The target is a protein from Cyanobacteriota that contains a surface-adhesin protein E-like domain. The sequence used here may cover just one domain.

Target sequence: MNLIKYSAALLSSAVLLTANGAIAQSAQWTRITENSVKDRFFVDASSVQRNGSIVWYWEYREFPEANNALLDVKVDQPVHGAVMRWSADCSNGSQRLRKVNAYTTNRKLIQKFDYGNDGMLIQPKAGSSTRKVMEYVCQLPQKR

The site consists mostly of loops and strands, mixing hydrophobic and charged side chains. The binder is an antibody Fv, with VH and VL each numbered sequentially rather than by an antibody scheme.

Starting design: VH: QVQLLESGAVLARPGTSVKISCKASGFTFTDLNIHWVKQRPGQGLEWIGGNNESEGYMMYDPKFQGRVTITADTSTSTVFMELSSLRSEDTAVYYCARWEDGTLDYWGQGTLVTVSS VL: DIQMTQSPSSLSASVGDRVTITCKASQDVYKYLSWYQQKPEKAPKSLIYYADNLADGVPSRFSGSGSGTDYTLTISSLQPEDFATYYCLQARFFPLTFGGGTKVEIK

Computed backbone of the complex, before any changes:
Amino acid sequence: MNLIKYSAALLSSAVLLTANGAIAQSAQWTRITENSVKDRFFVDASSVQRNGSIVWYWEYREFPEANNALLDVKVDQPVHGAVMRWSADCSNGSQRLRKVNAYTTNRKLIQKFDYGNDGMLIQPKAGSSTRKVMEYVCQLPQKR
Amino acid sequence: QVQLLESGAVLARPGTSVKISCKASGFTFTDLNIHWVKQRPGQGLEWIGGNNESEGYMMYDPKFQGRVTITADTSTSTVFMELSSLRSEDTAVYYCARWEDGTLDYWGQGTLVTVSS
Amino acid sequence: DIQMTQSPSSLSASVGDRVTITCKASQDVYKYLSWYQQKPEKAPKSLIYYADNLADGVPSRFSGSGSGTDYTLTISSLQPEDFATYYCLQARFFPLTFGGGTKVEIK
Repeated sequence: MNLIKYSAALLSSAVLLTANGAIAQSAQWTRITENSVKDRFFVDASSVQRNGSIVWYWEYREFPEANNALLDVKVDQPVHGAVMRWSADCSNGSQRLRKVNAYTTNRKLIQKFDYGNDGMLIQPKAGSSTRKVMEYVCQLPQKR
Repeated sequence: QVQLLESGAVLARPGTSVKISCKASGFTFTDLNIHWVKQRPGQGLEWIGGNNESEGYMMYDPKFQGRVTITADTSTSTVFMELSSLRSEDTAVYYCARWEDGTLDYWGQGTLVTVSS
Repeated sequence: DIQMTQSPSSLSASVGDRVTITCKASQDVYKYLSWYQQKPEKAPKSLIYYADNLADGVPSRFSGSGSGTDYTLTISSLQPEDFATYYCLQARFFPLTFGGGTKVEIK
């Protein structure tokens, strides 16, 4: 039962999604992993949608140091948080970026990106934090 | 000074593989983000794919998915592109270029791959 | 894939002329568009990024403009060394896609 954990700080960060009016449901962020520069990676397990080998999910990333390089384009404000929509093909380990909402340290929306079917299609490397998140959602027993 | 040095020209037979190197100098290894661009003789530029070492992934145009593999060796600041199952239409110059701030800002000199039937 | 329609495919102009080259994207690319110059048998060179920012070391006679689907590269006073092929690249959507190129010939 450790997949759903609450802390006041993490729940406050998760509310960024509802402040934009994009999703009305309460997000429950499960912390999955941390990379070498202390970025933290979260998934909303309750938002996971499955169709065969394809899994759609919401990810939240939190950056202690600004990570504007996460975006392939220049953004004028320092990015300290991102809520991301992915679709993963669990059969081949690829995933497509569908949406990004970028935030400041004080949870102010900087910019929304909607990529639809033309988002970045990536192959996460074994052992990377991105790979660990994809593996978590692909193995999540929440069934059918 | 940012420089990208590619490996030398290759003559290959159809059905084989080629692996091209791109050695980077003059920028940090954690930002070793190299994209690859194909140019057939007398033709325009075509994006193949790239790697992102800081975020730990590779990306590929679906037209090349399954035949191209991009890898990196950060200890030598070198990125590799391997293209398999070569065909005559793979005869081209292959450029590596650094991806930075939404642009390909520095380019290698190009590697000619010739696939002779 | 995002189509990038570059116009014209070729042009001839005299030294000192103002030259404009356009790229039209099949959908809004939000200024995530760059311009490159390629001389024969050489690698491309970055000219403009994010639609209107001049790359380092590029002469000020080059400029970029546009938004939405319509983007323009301008050479305010064409010089003999500007003989080249010019390409745009959109990077808002994947795969990244180049325009077909514009060959500029000096009369």

Initially, CDR-H2 of VH lies along target Met120 to Lys125, CDR-L3 of VL meets the stretch from target Phe113 to Met120, and CDR-H3 touches target Asp72. However plausible, all structures and binding effects here are computed, not measured. Each candidate is built on and compared with the baseline, the best design so far.

Does VH p.Trp99Tyr do anything to binding at all?

Prediction: Not really, so the baseline stays. In CDR-H3, tryptophan rests against target Asp72. Tyrosine keeps that contact and adds a hydrogen bond to it, perhaps only enough to offset the smaller ring.

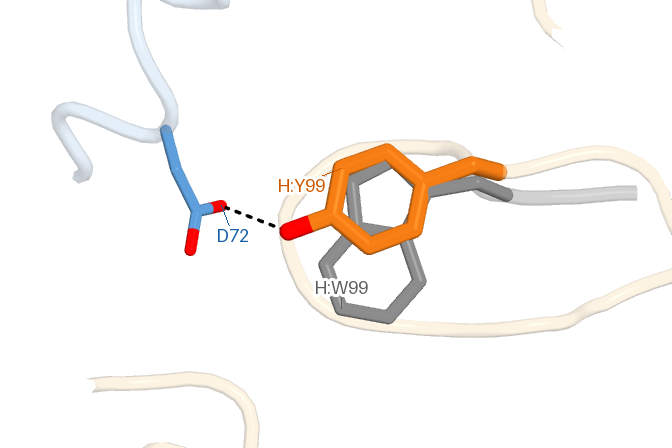
VH p.Trp99Tyr beside target Asp72, with the old side chain gray, the new one orange and the target blue. These views use one predicted model apiece and draw its polar contacts as dashes; a bond that most other predictions lack is treated as absent in the text.

Which better describes VH p.Tyr57His + VH p.Met59Gly + VH p.Asp101Ile + VL p.Phe93Trp: a stronger binder than the baseline, or a weaker one?

Prediction: A far weaker one, and it is dropped. In the baseline, VH Tyr57 and Met59 cover target Met120 and Ile122, VL Phe93 meets target Tyr115 and Asp118, and VH Asp101 has no consistent partner. The candidate cannot be placed reliably. Lost hydrophobic cover is a plausible cause, but no single replacement can be blamed.

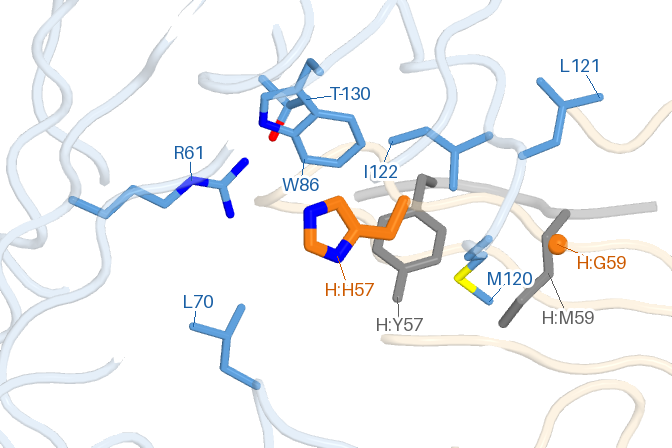
VH p.Tyr57His + VH p.Met59Gly near target Met120 and Ile122.

How does VL p.Phe94Leu stack up against the baseline on binding?

Prediction: Far behind it. VL Phe94 lies over target Gly119 and Met120 while its backbone hydrogen-bonds to that of target Asp118. Leucine yields no dependable complex, suggesting that hydrophobicity alone cannot stand in for the flat ring.

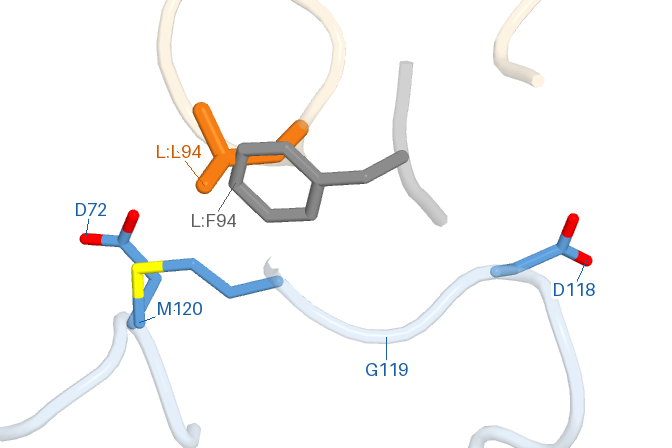
VL p.Phe94Leu with target Asp118, Gly119 and Met120.

What would you predict for complex formation with VL p.Phe93Thr?

Prediction: It is strongly disfavoured, and the position of the Fv becomes uncertain. Threonine is short and polar, and probably cannot span the surface that phenylalanine covers on target Tyr115 and Asp118.

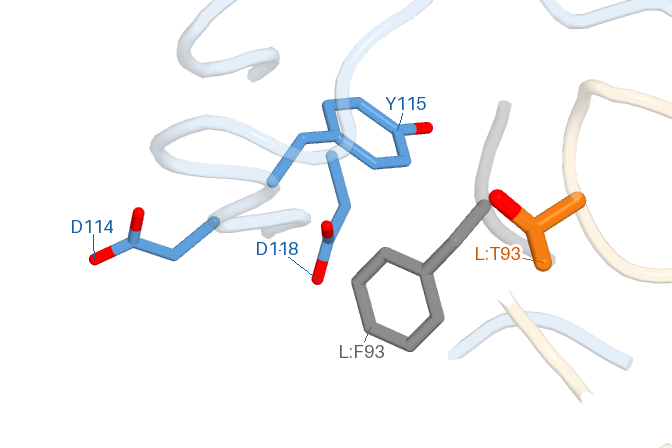
VL p.Phe93Thr with target Asp114, Tyr115 and Asp118.

Does VH p.Gly56Tyr + VL p.Tyr32Ser + VL p.Phe93Lys + VL p.Phe94Trp affect binding?

Prediction: Yes, it weakens it greatly, leaving no trustworthy arrangement to inspect. In the baseline, VH Gly56 pairs with the backbone of target Lys125, VL Tyr32 touches target Val73, and VL Phe93 and Phe94 sit along target Tyr115 to Met120. Disturbing any of these could contribute. The starting design remains the baseline.

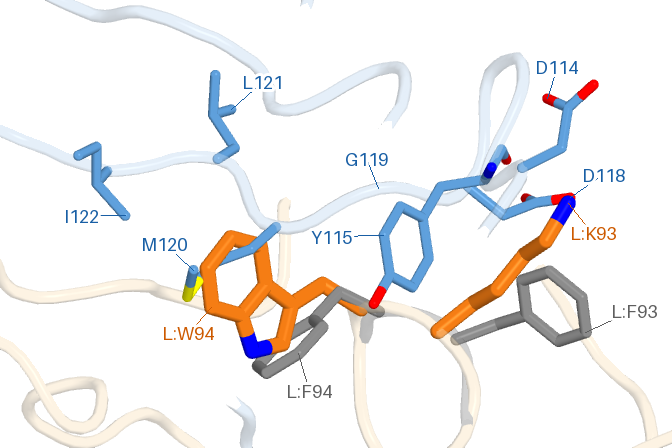
VL p.Phe94Trp + VL p.Phe93Lys, overlaid on the baseline's pose, near target Tyr115, Asp118 and Met120.

Is the VL p.Phe94Val candidate a stronger binder than the baseline, or a weaker one?

Prediction: A much weaker one, with no well-defined complex. Valine is smaller than leucine and branches close to the backbone, so it probably also fails to reproduce the ring's fit over target Gly119 and Met120.

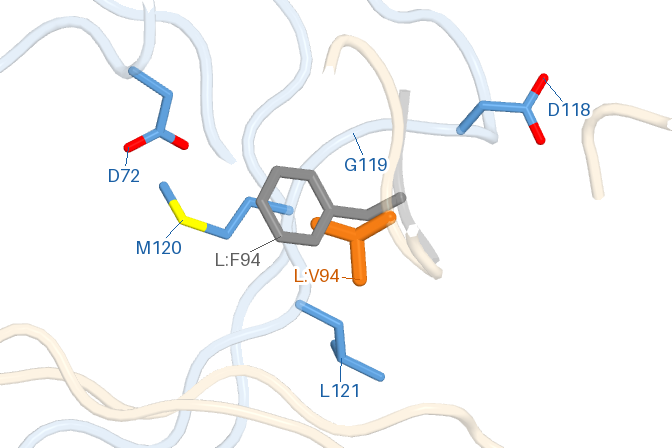
VL p.Phe94Val, overlaid on the baseline's pose, near target Asp118, Gly119 and Met120.

Where does VL p.Phe93Tyr stand against the baseline on binding?

Prediction: Ahead of it, and this becomes the new baseline. Tyrosine lies against target Tyr115 and Asp118 just as phenylalanine does. Its hydroxyl may suit these partly polar surroundings, but the unchanged contacts do not explain the gain.

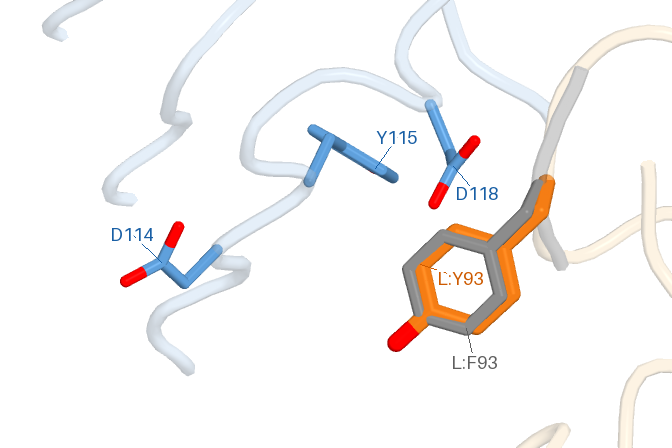
VL p.Phe93Tyr with target Asp114, Tyr115 and Asp118.

What happens to complex formation with VH p.Tyr57Trp?

Prediction: It is essentially unaffected, and tyrosine stays. Both rings cover target Met120 and Ile122, so this hydrophobic patch seems to accept a larger aromatic without rewarding it.

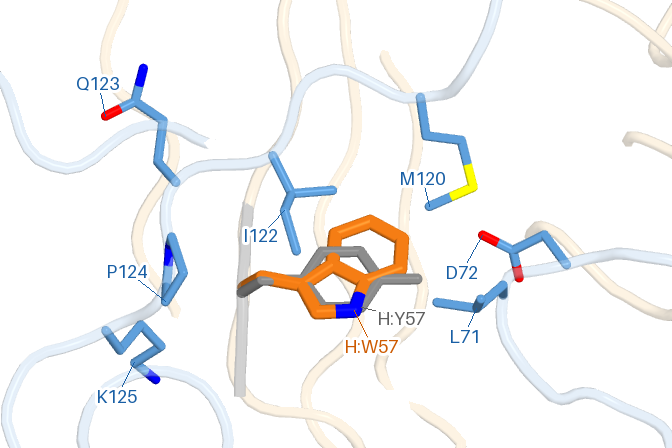
VH p.Tyr57Trp near target Met120 and Ile122.

Does VL p.Tyr32Phe make any difference to binding?

Prediction: Not really, and it is not kept. In the current baseline, this CDR-L1 tyrosine touches target Lys74 and Phe113, whereas phenylalanine touches target Val73 and Phe113. The hydroxyl appears dispensable in this setting.

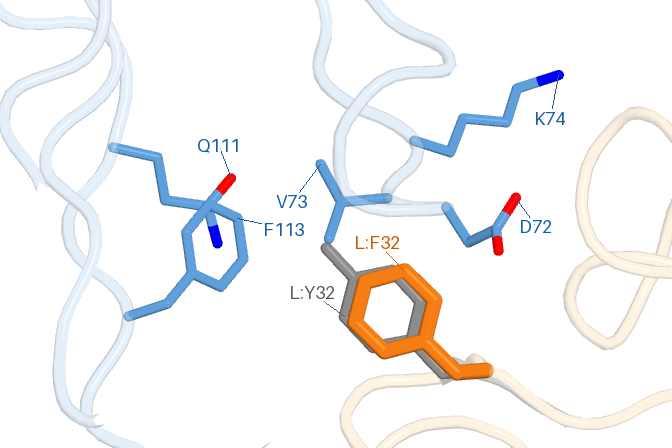
VL p.Tyr32Phe near target Val73, Lys74 and Phe113.

Which does VL p.Arg92Tyr give: a stronger binder than the baseline, or a weaker one?

Prediction: A far stronger one, which becomes the baseline. Arginine contacts target Tyr115 and hydrogen-bonds to the backbone of target Asp114. Tyrosine does both and also reaches target Phe113, so its ring plausibly suits this aromatic pair better than a flexible, charged chain does.

CDR-H2 shifts too, gaining contacts with target Ala69 and Leu70, while the losses include the hydrogen bond from VH Glu55 to target Asn67. The benefit may therefore not be wholly local.

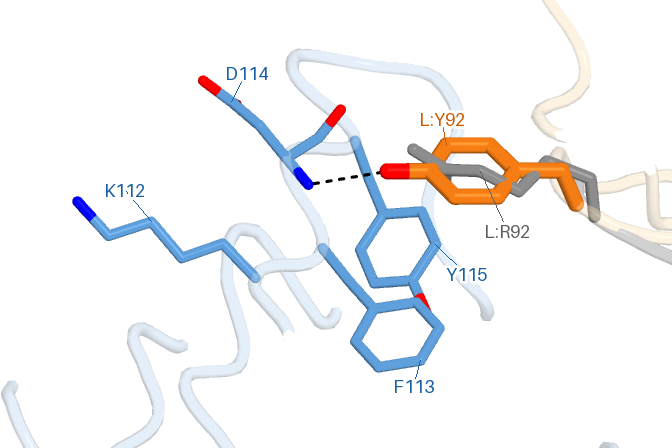
VL p.Arg92Tyr with target Phe113, Asp114 and Tyr115.

How does VH p.Asp101Asn compare with the baseline on binding?

Prediction: Roughly level, so aspartate stays. This CDR-H3 residue now hydrogen-bonds through its backbone to target Asp72, and both touches target Lys74 and bonds to its backbone. Asparagine preserves all of this, suggesting that the charge matters little here.

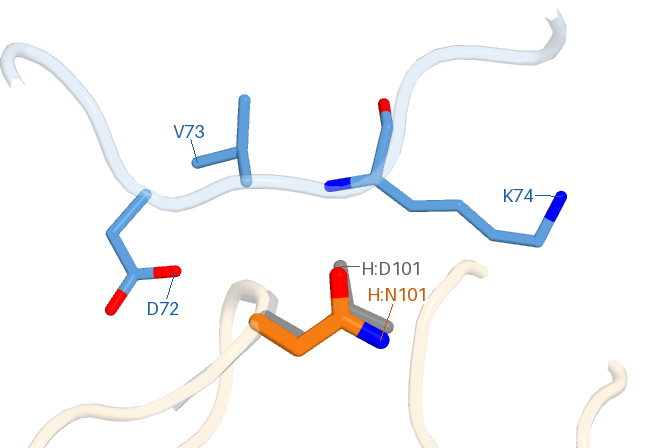
VH p.Asp101Asn with target Asp72, Val73 and Lys74.

What effect on complex formation would you expect from VH p.Gly102Leu?

Prediction: It is disfavoured, and the baseline stands. Glycine makes a backbone-to-backbone hydrogen bond with target Asp72, which leucine trades for packing against target Asp72 and Lys74. A nonpolar side chain may be poor compensation beside charged residues, although contacts elsewhere also change, including the loss of those with target Ala69.

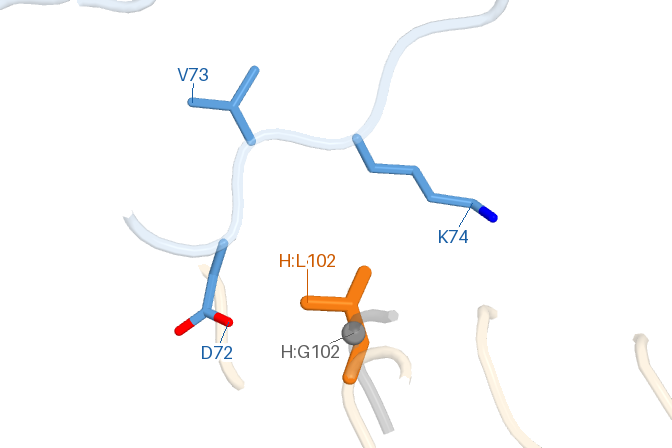
VH p.Gly102Leu with target Asp72, Val73 and Lys74.

Does VH p.Thr30Arg + VH p.Ser54Phe + VH p.Gly102Leu + VL p.Leu96Lys do anything to binding?

Prediction: Yes, it strengthens it, and all four replacements enter the baseline. VL Lys96 forms a salt bridge with target Asp72, and VH Arg30 grazes target Val37, where neither original residue has a steady contact. VH Phe54 settles against target Val37, whereas serine only brushes target Ala69. VH Leu102 again swaps a backbone bond for packing on target Asp72 and Lys74.

The new charge pair and hydrophobic contact are plausible contributors, but neither is tested separately. Since VH Leu102 is unfavourable alone, its companions may outweigh its cost or change its fit.

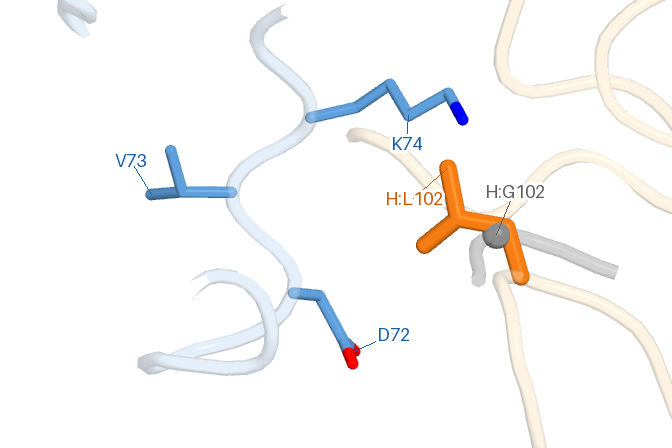
VH p.Gly102Leu in the combined candidate, with target Asp72, Val73 and Lys74.

Is VH p.Gly56Tyr better described as a stronger binder than the baseline, or a weaker one?

Prediction: A far weaker one, with no reliable placement on the target. The backbone of VH Gly56 hydrogen-bonds to target Ser128 and to the backbone of target Lys125. Such a close approach probably leaves little room for a ring.

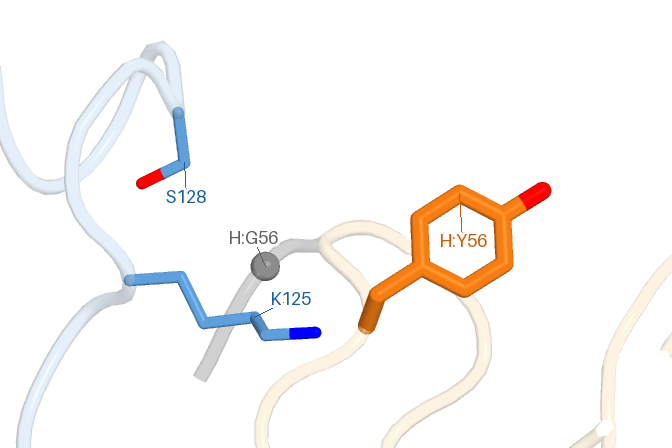
VH p.Gly56Tyr with target Lys125 and Ser128.

How does VH p.Gly56Trp + VH p.Met59Ile + VL p.Tyr50Trp + VL p.Tyr92Met stack up against the baseline on binding?

Prediction: Far behind it. VH Trp56 loses glycine's hydrogen bonds and only skims target Pro124 and Ser128. VL Met92 keeps contact with target Phe113 but gives up Tyr115. VH Ile59 still meets target Met120 and Ile122, and VL Trp50 still meets target Lys74. The losses point toward VH 56 and VL 92, without separating their effects.

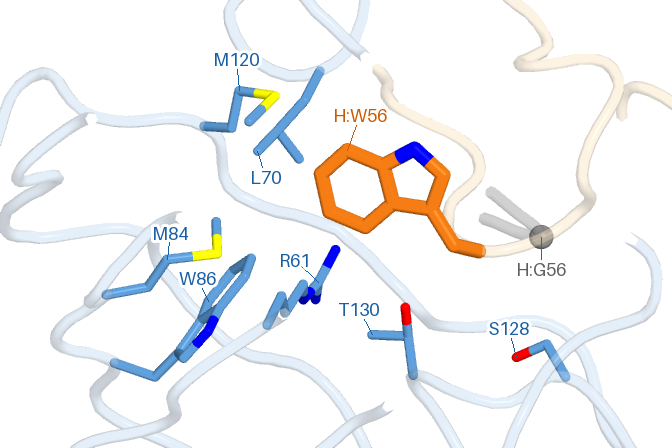
VH p.Gly56Trp near target Arg61, Ser128 and Thr130.

What would VH p.Gly56Ile do to complex formation?

Prediction: It is heavily disfavoured, and no credible complex emerges. Like the aromatic replacements, branched isoleucine may crowd CDR-H2 or prevent the backbone shape that lets glycine reach target Lys125 and Ser128.

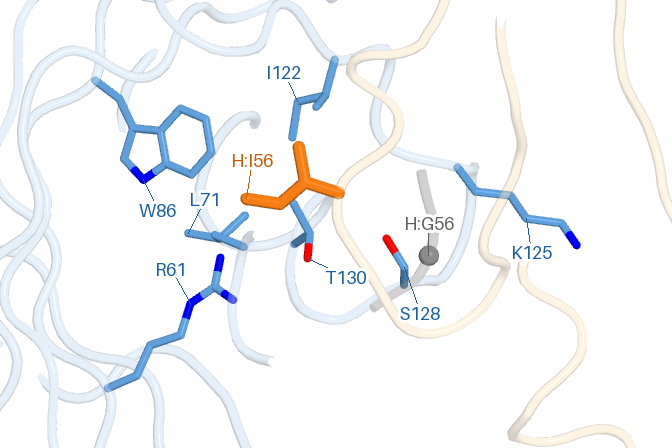
VH p.Gly56Ile, overlaid on the baseline's pose, near target Lys125, Ser128 and Thr130.

Does VL p.Phe94Lys change binding at all?

Prediction: Yes, it weakens it sharply, and the baseline is retained. Phenylalanine here covers target Gly119, Met120 and Leu121 and keeps its backbone bond to target Asp118. Lysine gives no dependable pose, perhaps because a flexible, charged chain is a poor match for this largely nonpolar surface.

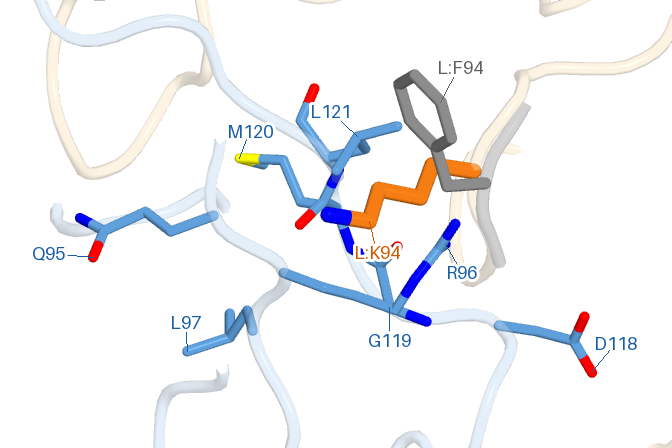
VL p.Phe94Lys, overlaid on the baseline's pose, near target Asp118, Gly119, Met120 and Leu121.

The best design overall carries VH p.Thr30Arg + VH p.Ser54Phe + VH p.Gly102Leu + VL p.Arg92Tyr + VL p.Phe93Tyr + VL p.Leu96Lys. It is predicted to bind far better than the starting design, and its interface is modelled with confidence.

Final design: VH: QVQLLESGAVLARPGTSVKISCKASGFTFRDLNIHWVKQRPGQGLEWIGGNNEFEGYMMYDPKFQGRVTITADTSTSTVFMELSSLRSEDTAVYYCARWEDLTLDYWGQGTLVTVSS VL: DIQMTQSPSSLSASVGDRVTITCKASQDVYKYLSWYQQKPEKAPKSLIYYADNLADGVPSRFSGSGSGTDYTLTISSLQPEDFATYYCLQAYYFPKTFGGGTKVEIK

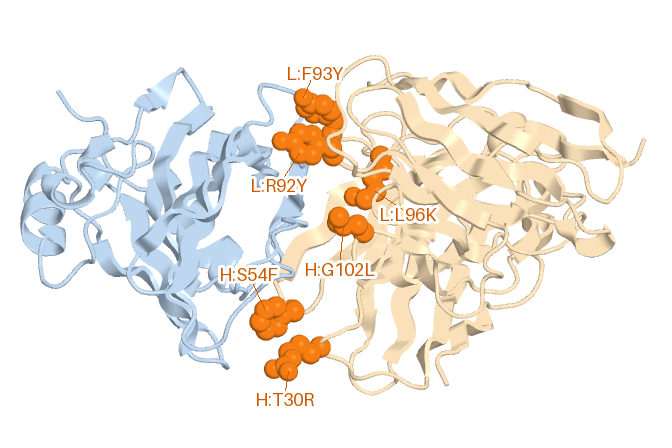
The final complex, with the target pale blue, the binder pale orange and side chains that differ from the start as orange spheres.

Against this target, the predictions favour an aromatic run in CDR-L3: VL Tyr92 against target Phe113 and Tyr115, VL Tyr93 against target Tyr115 and Asp118, and VL Phe94 over target Gly119 to Leu121. In CDR-H2, they favour glycine at VH 56, close to the backbone of target Lys125, and accept tyrosine or tryptophan at VH 57, beside VH Met59 on target Met120 and Ile122.

Around this core, modelled salt bridges join VH Glu53 to target Lys125 and VH Glu55 to target Arg61, though neither position is varied. VL Lys96 facing target Asp72 and VH Phe54 on target Val37 are supported only as part of a group. Conservative replacements at VH 99, VH 101 and VL 32 appear neutral where tried. The predictions argue most clearly against bulky side chains at VH 56, aliphatic residues or lysine at VL 94, and a small polar residue in place of the ring at VL 93.